The target was the PhnO protein from Runella, and the binder was an antibody Fv. All structures and binding effects described here were computed, and none was measured.

Target sequence: MPSIFLRRATPPDVTLIYSFLCELEEETFDFEQFNTIYNRNLLNPDCHYFLAFDHDRCVGYASVHAQWLLHHCGKVGEIQEMFVIPDYRSKGIGQLLIQQLFEVAQHENFEILEVTANKKRLDTHRFYERQGLERTHFKFVKKMK

Starting Fv: VH: QVQLVQSGGGVVQPGRSLKLSCLASGYTFTDYAMNWVKQRPGRGLEWIGRINGNSGKLHYNQDFKDRFTISRDKSKNTLYLQMNSLRPEDTAVYYCARTDMLDLSDWGQGTLVTVSS VL: DIQMTQSPSTLSASVGDRVTITCKASENVYSFLSWYQQKPGKAPKLLIYGASDLKTGVPSRFSGSGSGTDFTLTISSLQPDDFATYYCGQDLTFPLTFGQGTKVEVK

Predicted complex (target, then binder):
């Protein structure tokens, strides 16, 4: 098993994370806007971004944003993205990344940790269920632009 | 190990059509975007287009989109380039290439197409 | 479209020389730049991605630097295997575009 190192993301990591999200979403985002949003979120103590490395190679990324929600009477974390490069999938890196997010949830006293997953990504659903997350809600979406 | 094995080239007359193939192995075909790149003899590289791995969404260089079509057969792990109404300036080596994190990380051996009048 | 301009077009060098190739983008491409090596009759080979990161298996004598519009590929001590044509390519926007190439040949 490769020796995997995790660390918090920093401002220079934006190009790595951009590349991951472009691959994950199969989109070509406006990088200048992406970079602006990323740097704003890094200043927010409720936004947590982690990278996974095999030596010098970045192989994975995970993020969680927290909000104080009245309905939960507490802090709720939402996993925003989870990505492992294809060559490193099924090698336990996703589990390492989500365990790091569980540690954040414990240290920050989250009431709940949630994620929304595309209904077509069945392997993603099975992964989260193995980690102890339950399917409980539907997400309804209206595009505004 | 990633391998991209190309076929389908040859000598054709102007105005004819040709379909190039690129057989992929050593990775999960639909996890990565695939590209076609043209190189005229003694010239540089021109990107033709890309097909995204999961969605199958297509992106074309405007210079090629009228006559060239990218497609694939997921069950055969094969990428295709359909070239129509061929012209002498289409004489080139055509490469397939896999995108890994935006770059063109793995390349096929190239397929020579010669369009002679 | 983002234009990529390399210099020089041809460079004569001897084994052991330090070789520097430059690439200029017509617009800011941040660090979304790759370097490729191509030998006659062969496919291009990715050397460097993200402006400065070496692809696995590429010798450490290759290095890349720069960001924005100005980029450099350096070979610290040229080896016989390094005589080839080198291309930069931007990876930020479609269409993907490449420099015209720099041929490194025996002096």
């Amino acid at each position: 098993m490769p020796s995997i190192f995790l660390r918090r993301a920093t401002p220079p990591d934006v190009t790595l994370i951009y590349s991951f999200l472009c691959e994950l979403e199969e989109e070509t985002f406006d990088f200048e806007q992406f970079n602006t949003i990323y740097n704003r979120n890094l200043l927010n103590p409720d936004c947590h971004y982690f990278l996974a490395f095999d030596h010098d190679r970045c192989v994975g990324y995970a993020s969680v944003h927290a909000q104080w929600l009245l309905h939960h009477c507490g802090k709720v974390g939402e996993i925003q993205e989870m990505f492992v490069i294809p060559d490193y999938r099924s090698k336990g890196i996703g589990q390492l990344l989500i365990q790091q997010l569980f540690e954040v949830a414990q240290h920050e006293n989250f009431e709940i940790l949630e994620v929304t997953a595309n209904k077509k990504r069945l392997d993603t659903h099975r992964f989260y269920e193995r980690q102890g997350l339950e399917r409980t809600h539907f997400k309804f979406v209206k595009k505004m632009k | 190990q990633v391998q991209l094995v190309q076929s389908g080239g040859g000598v054709v007359q102007p105005g004819r059509s040709l379909k190039l193939s690129c057989l992929a192995s050593g990775y999960t075909f639909t996890d990565y975007a695939m590209n076609w790149v043209k190189q005229r003899p003694g010239r540089g590289l021109e990107w033709i287009g890309r097909i995204n791995g999961n969605s199958g969404k297509l992106h074309y260089n405007q210079d090629f989109k009228d006559r060239f079509t990218i497609s694939r057969d997921k069950s055969k792990n094969t990428l295709y380039l359909q070239m129509n109404s061929l012209r002498p300036e289409d004489t080139a080596v055509y490469y397939c290439a896999r995108t890994d994190m935006l770059d063109l990380s793995d390349w096929g051996q190239g397929t020579l197409v010669t369009v002679s009048s | 479209d983002i234009q990529m301009t390399q210099s020089p077009s041809t460079l004569s060098a001897s084994v052991g020389d330090r070789v520097t190739i430059t690439c200029k983008a017509s617009e800011n491409v941040y660090s979304f730049l790759s370097w490729y090596q191509q030998k006659p009759g062969k496919a291009p080979k990715l050397l460097i991605y993200g402006a400065s990161d070496l692809k696995t298996g590429v010798p450490s004598r290759f290095s890349g630097s720069g960001s924005g519009t100005d980029f450099t590929l350096t070979i610290s001590s040229l080896q016989p295997d390094d005589f080839a044509t080198y291309y930069c390519g931007q990876d930020l926007t479609f269409p993907l575009t490449f420099g015209q190439g720099t041929k490194v040949e025996v002096k």

The site comprised a helical face running from Thr15 to Glu23, the nearby Phe31 and Glu32, an acidic loop containing Glu26, and the stretch from Phe83 to Arg89. At the start, CDR-H3 and VL lay against the helices, CDR-H2 held Glu26, and CDR-H1 met Pro86, Asp87 and Arg89. Binder residues are marked VH or VL and numbered sequentially along each chain; unmarked residues belong to the target. Each trial was compared with the parent, the best design up to that point.

## Trial 1: VH 52 and VL 31

For VH Asn52Gln/VL Ser31Thr, the predicted outcome was a gain of affinity. The longer amide in CDR-H2 still lay against Glu26, and the CDR-L1 threonine, like the serine, only grazed Thr15. A salt bridge appeared between VH Lys57 and Glu27, which may have helped, although neither substitution could be credited alone. Both were carried forward.

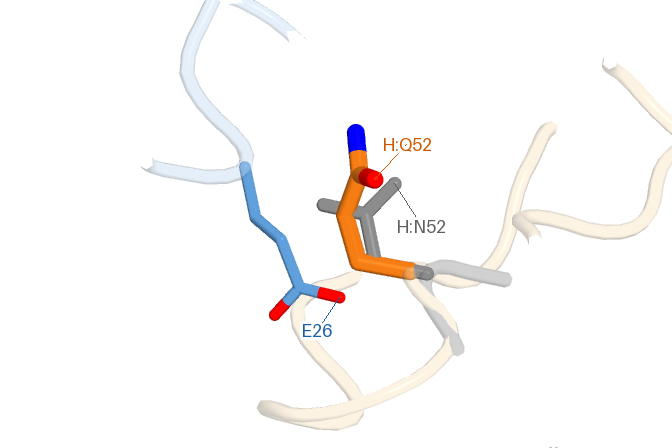
VH Asn52Gln beside Glu26, with the old side chain gray, the new one orange and target residues blue. Dashes in these pictures mark polar contacts in a single prediction; some don't hold up in repeat predictions, and the text doesn't count them.

## Trial 2: VH 55

The variant evaluated next, VH Ser55Asn, was modelled as a far looser binder than the parent. The CDR-H2 serine had hydrogen-bonded to Glu26 through both backbone and side chain. With asparagine, no reliable pose emerged. A compact hydroxyl suits a carboxylate, and the larger amide may have upset that fit.

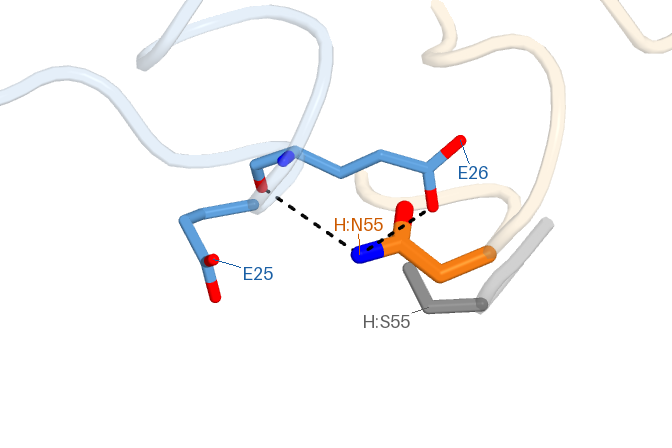
VH Ser55Asn near Glu25 and Glu26.

## Trial 3: VH 52

The VH Gln52Tyr variant was predicted to gain affinity and became the parent. Both residues packed against Glu26, so no new partner accounted for the gain. A broad, rigid ring plausibly covered the glutamate's aliphatic stem better than a flexible amide did.

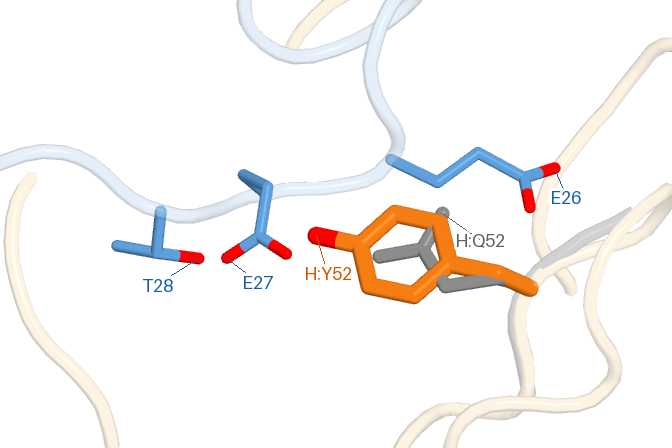
VH Gln52Tyr with Glu26, Glu27 and Thr28.

## Trial 4: VH 52

According to the model, VH Tyr52Met probably lowered affinity. Methionine still rested on Glu26, but VH Leu102 in CDR-H3 lost touch with Cys22. A nonpolar chain seemed a poor replacement for the ring, and tyrosine stayed.

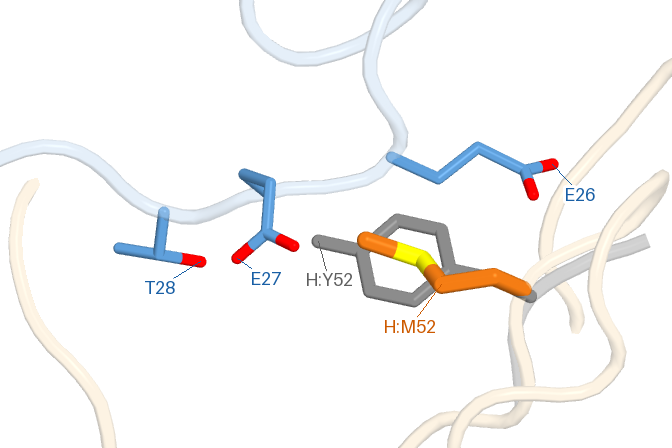
VH Tyr52Met with Glu26, Glu27 and Thr28.

## Trial 5: VH 32

The binder with VH Tyr32His roughly matched the parent in predicted affinity. Histidine preserved the CDR-H1 packing on Pro86 but gave up tyrosine's hydrogen bond to Asp87, suggesting that this bond contributed little. The substitution was not adopted.

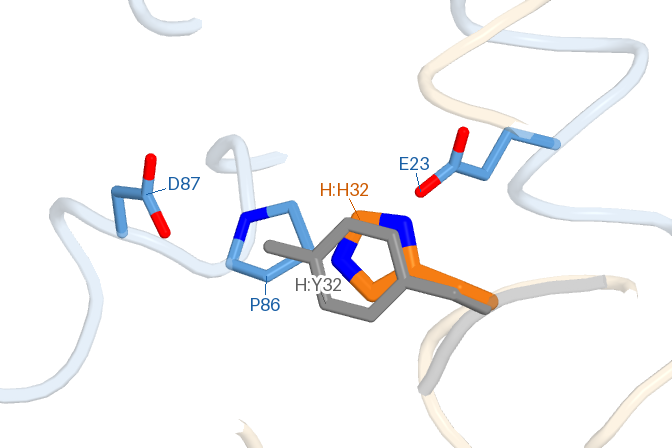
VH Tyr32His near Glu23, Pro86 and Asp87.

## Trial 6: VL 94

For VL Phe94His, binding was expected to be on par with the parent's. The CDR-L3 phenylalanine had only brushed Thr28, whereas histidine packed against it. Closer contact at this apparently peripheral position brought no clear benefit, and phenylalanine remained.

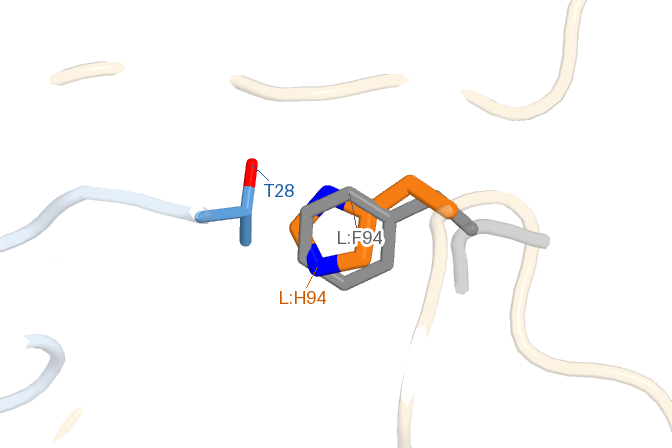
VL Phe94His beside Thr28.

## Trial 7: VL 32

With VL Phe32Met, the predicted result was a loss of affinity. Methionine in CDR-L1 reached the same Thr15, Tyr18 and Phe31, and VH Tyr52 gained a hydrogen bond to Thr28. However, VH Leu102 parted from Cys22 and VL Leu92 from Tyr18. The phenyl ring probably fitted this aromatic patch better and supported the packing around it.

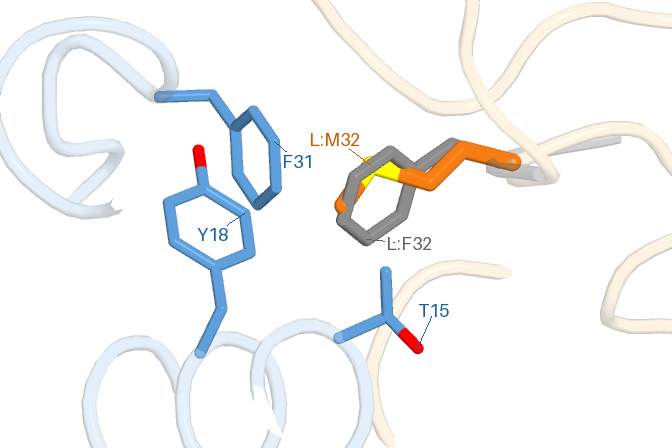
VL Phe32Met against Thr15, Tyr18 and Phe31.

## Trial 8: VH 101

Evaluation of VH Met101Tyr gave a looser predicted binder than the parent. The CDR-H3 methionine had nestled among Ser19, Phe20, Glu23, Phe83 and Ile85, its backbone hydrogen-bonded to Glu23. Tyrosine kept only Phe20 and bonded instead to Arg57 and the Cys58 backbone.

VH Asp100 gained a salt bridge to Arg57, but the VH Gly53 bond to Glu26 disappeared, as did the packing of VH Leu102 on Cys22 and VL Leu92 on Tyr18. The bulky, polar ring seemed to have shifted the interface at a cost that its new bonds did not repay.

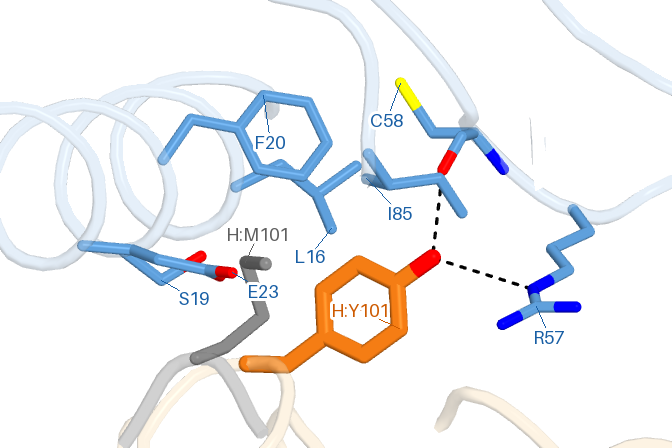
VH Met101Tyr among Ser19, Phe20, Glu23, Arg57, Cys58 and Ile85.

## Trial 9: VH 55 and VH 102

The VH Ser55Asn/VH Leu102Met variant was predicted to lose much affinity. Asparagine packed on Glu26 and kept a backbone bond to it, but its side chain bonded to the glutamate's backbone. Where leucine had spanned Tyr18, Ser19 and Cys22, methionine touched only Ser19, and VL Leu92 also left Tyr18. Since VH Ser55Asn had fared very poorly alone, the methionine's share of the loss was uncertain.

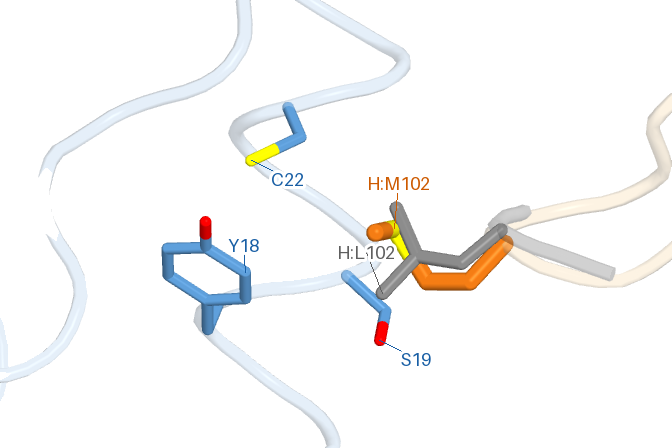
VH Leu102Met beside Tyr18, Ser19 and Cys22.

## Trial 10: VH 52

In the model, VH Tyr52Leu lowered affinity sharply. Tyrosine had lain against Glu26, but the leucine variant could not be placed on the target with confidence. Together with the methionine result, this suggested that hydrophobicity alone did not suit the acidic loop.

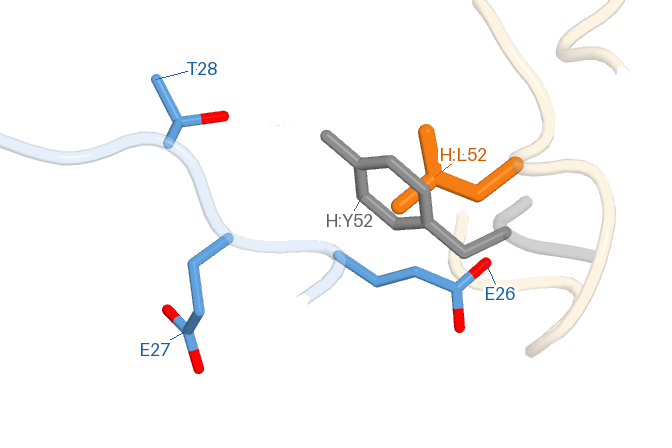
VH Tyr52Leu with Glu26, Glu27 and Thr28.

## Trial 11: VH 55

The binder with VH Ser55Tyr fell far short of the parent in predicted affinity. It yielded no dependable pose to compare with serine's hold on Glu26. Tyrosine also carries a hydroxyl, but much farther from the backbone, so both replacements tried here pointed to a need for small size.

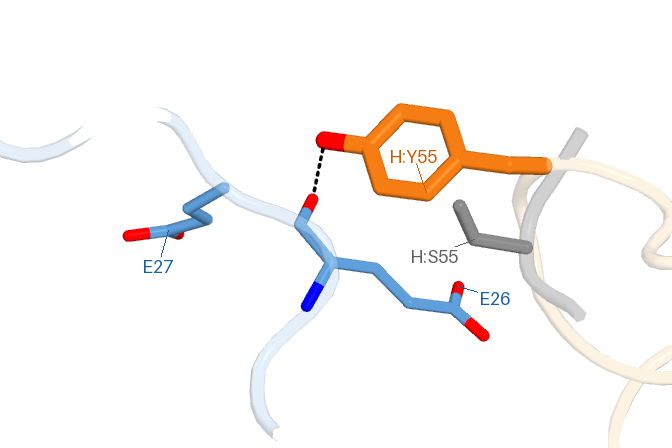
VH Ser55Tyr near Glu26 and Glu27.

## Trial 12: VH 101

For VH Met101Leu, binding was expected to be stronger than the parent's, and the substitution was carried forward. Leucine retained Ser19, Phe20 and Glu23, including the backbone hydrogen bond, but no longer reached Phe83 or Ile85. The contacts alone did not explain the gain. A shorter, branched side chain may have sat more snugly against the helix, with less flexibility to surrender.

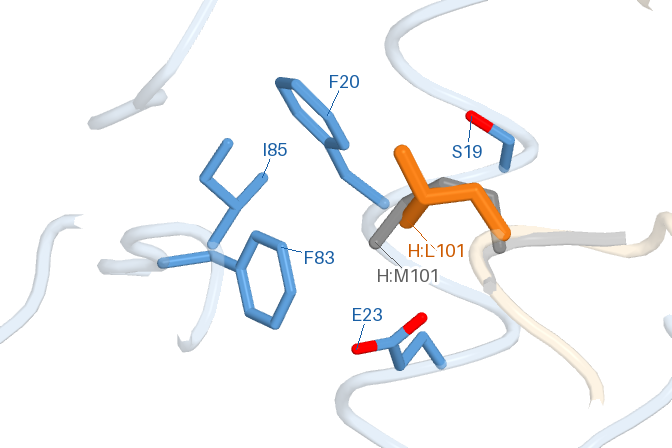
VH Met101Leu with Ser19, Phe20, Glu23, Phe83 and Ile85.

## Trial 13: VH 52

For the reversion VH Tyr52Gln, the predicted outcome was reduced affinity. In this parent, tyrosine both packed on Glu26 and hydrogen-bonded to Thr28. Glutamine kept only the packing, and a regained bond from VH Tyr32 to Asp87 did not compensate. The preference for tyrosine thus held in a second background.

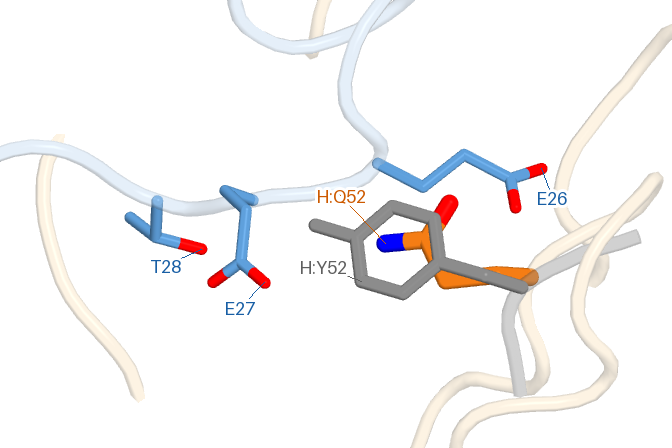
VH Tyr52Gln with Glu26, Glu27 and Thr28.

## Trial 14: VH 32 and VH 101

When VH Tyr32Gln/VH Leu101Phe was evaluated, it was modelled as a looser binder than the parent. Glutamine stayed on Pro86, and phenylalanine added Phe83 and Ile85 to leucine's contacts. Meanwhile VH Asp31 lost Pro86 and VH Leu102 lost Cys22. Crowding by the ring would fit the earlier VH Met101Tyr result, but the effects of the two substitutions could not be separated.

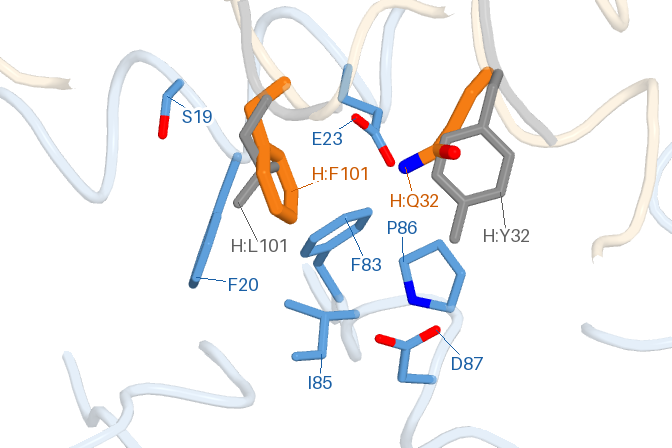
VH Tyr32Gln/VH Leu101Phe with Ser19, Phe20, Glu23, Phe83, Ile85, Pro86 and Asp87.

## Trial 15: VH 31 and VL 30

The VH Asp31Glu/VL Tyr30Arg variant was predicted to lose affinity. In CDR-H1, glutamate preserved the Pro86 packing and Arg89 salt bridge. In CDR-L1, arginine stayed on Phe31 and added a salt bridge to Glu32. These contacts offered no clear cause for the loss, though either flexible side chain may have cost more to immobilize.

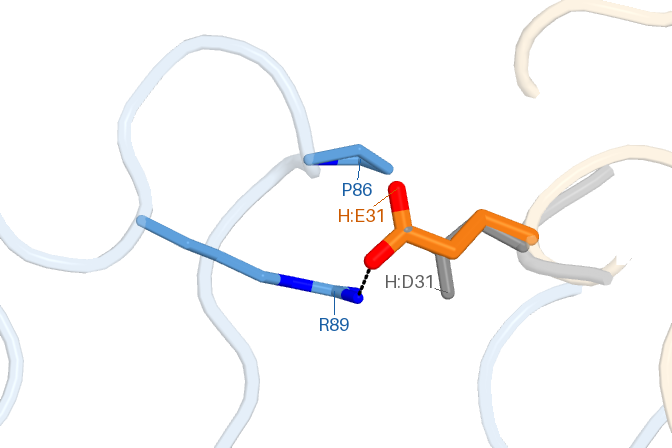
VH Asp31Glu beside Pro86 and Arg89.

## Trial 16: VH 31 and VH 101

By the model's estimate, VH Asp31Trp/VH Leu101Met probably lowered affinity. Tryptophan lay against Pro86 and Arg89 but could not form aspartate's salt bridge. Methionine again reached Phe83 and Ile85. Because it had already ranked below leucine, the loss could not be assigned to tryptophan alone.

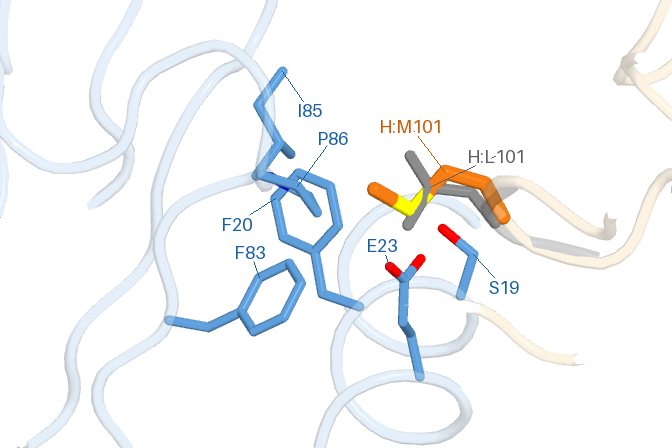
VH Leu101Met with Ser19, Phe20, Glu23, Phe83 and Ile85.

## The resulting design

The best design came from trial 12 and differed from the start by VH Asn52Tyr/VH Met101Leu/VL Ser31Thr. Its predicted binding was far better than that of the starting Fv, and its interface was modelled with moderate confidence.

Final Fv: VH: QVQLVQSGGGVVQPGRSLKLSCLASGYTFTDYAMNWVKQRPGRGLEWIGRIYGNSGKLHYNQDFKDRFTISRDKSKNTLYLQMNSLRPEDTAVYYCARTDLLDLSDWGQGTLVTVSS VL: DIQMTQSPSTLSASVGDRVTITCKASENVYTFLSWYQQKPGKAPKLLIYGASDLKTGVPSRFSGSGSGTDFTLTISSLQPDDFATYYCGQDLTFPLTFGQGTKVEVK

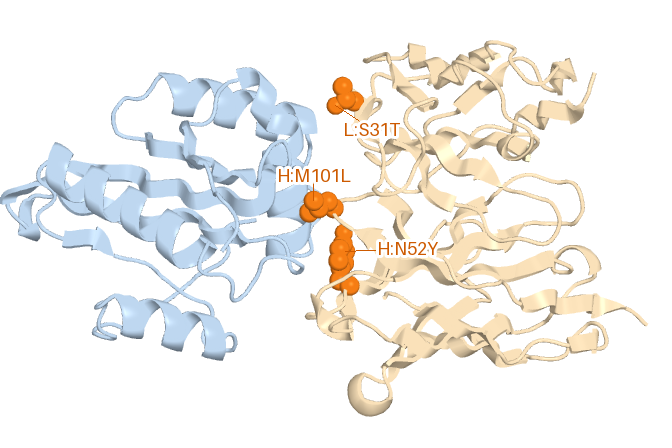
The final complex, with the target pale blue, the binder pale orange and side chains that differ from the start as orange spheres.

## What the target wanted

At the acidic loop, the predictions favored a small serine at VH 55, gripping Glu26 alongside the backbones of VH Gly53 and VH Asn54. They also favored tyrosine at VH 52, whose ring covered Glu26 and whose hydroxyl could reach Thr28. VH Lys57 supplied a complementary charge for Glu27.

On the helical face, they favored a compact aliphatic leucine at VH 101 and an aromatic ring at VL 32. VH Leu102 covered Tyr18, Ser19 and Cys22, and several poorer variants lost its Cys22 contact. That leucine, VH Asp31 opposite Arg89 and VL Tyr30 on Phe31 appeared worth keeping, although none was tested alone. VH 32 and VL 94 each tolerated histidine.

The predictions argued against larger residues at VH 55, aliphatic ones at VH 52, methionine at VL 32, and tyrosine or possibly any ring at VH 101. Extra contacts and salt bridges did not reliably improve predicted affinity, and a close fit that preserved neighbouring packing appeared to matter more.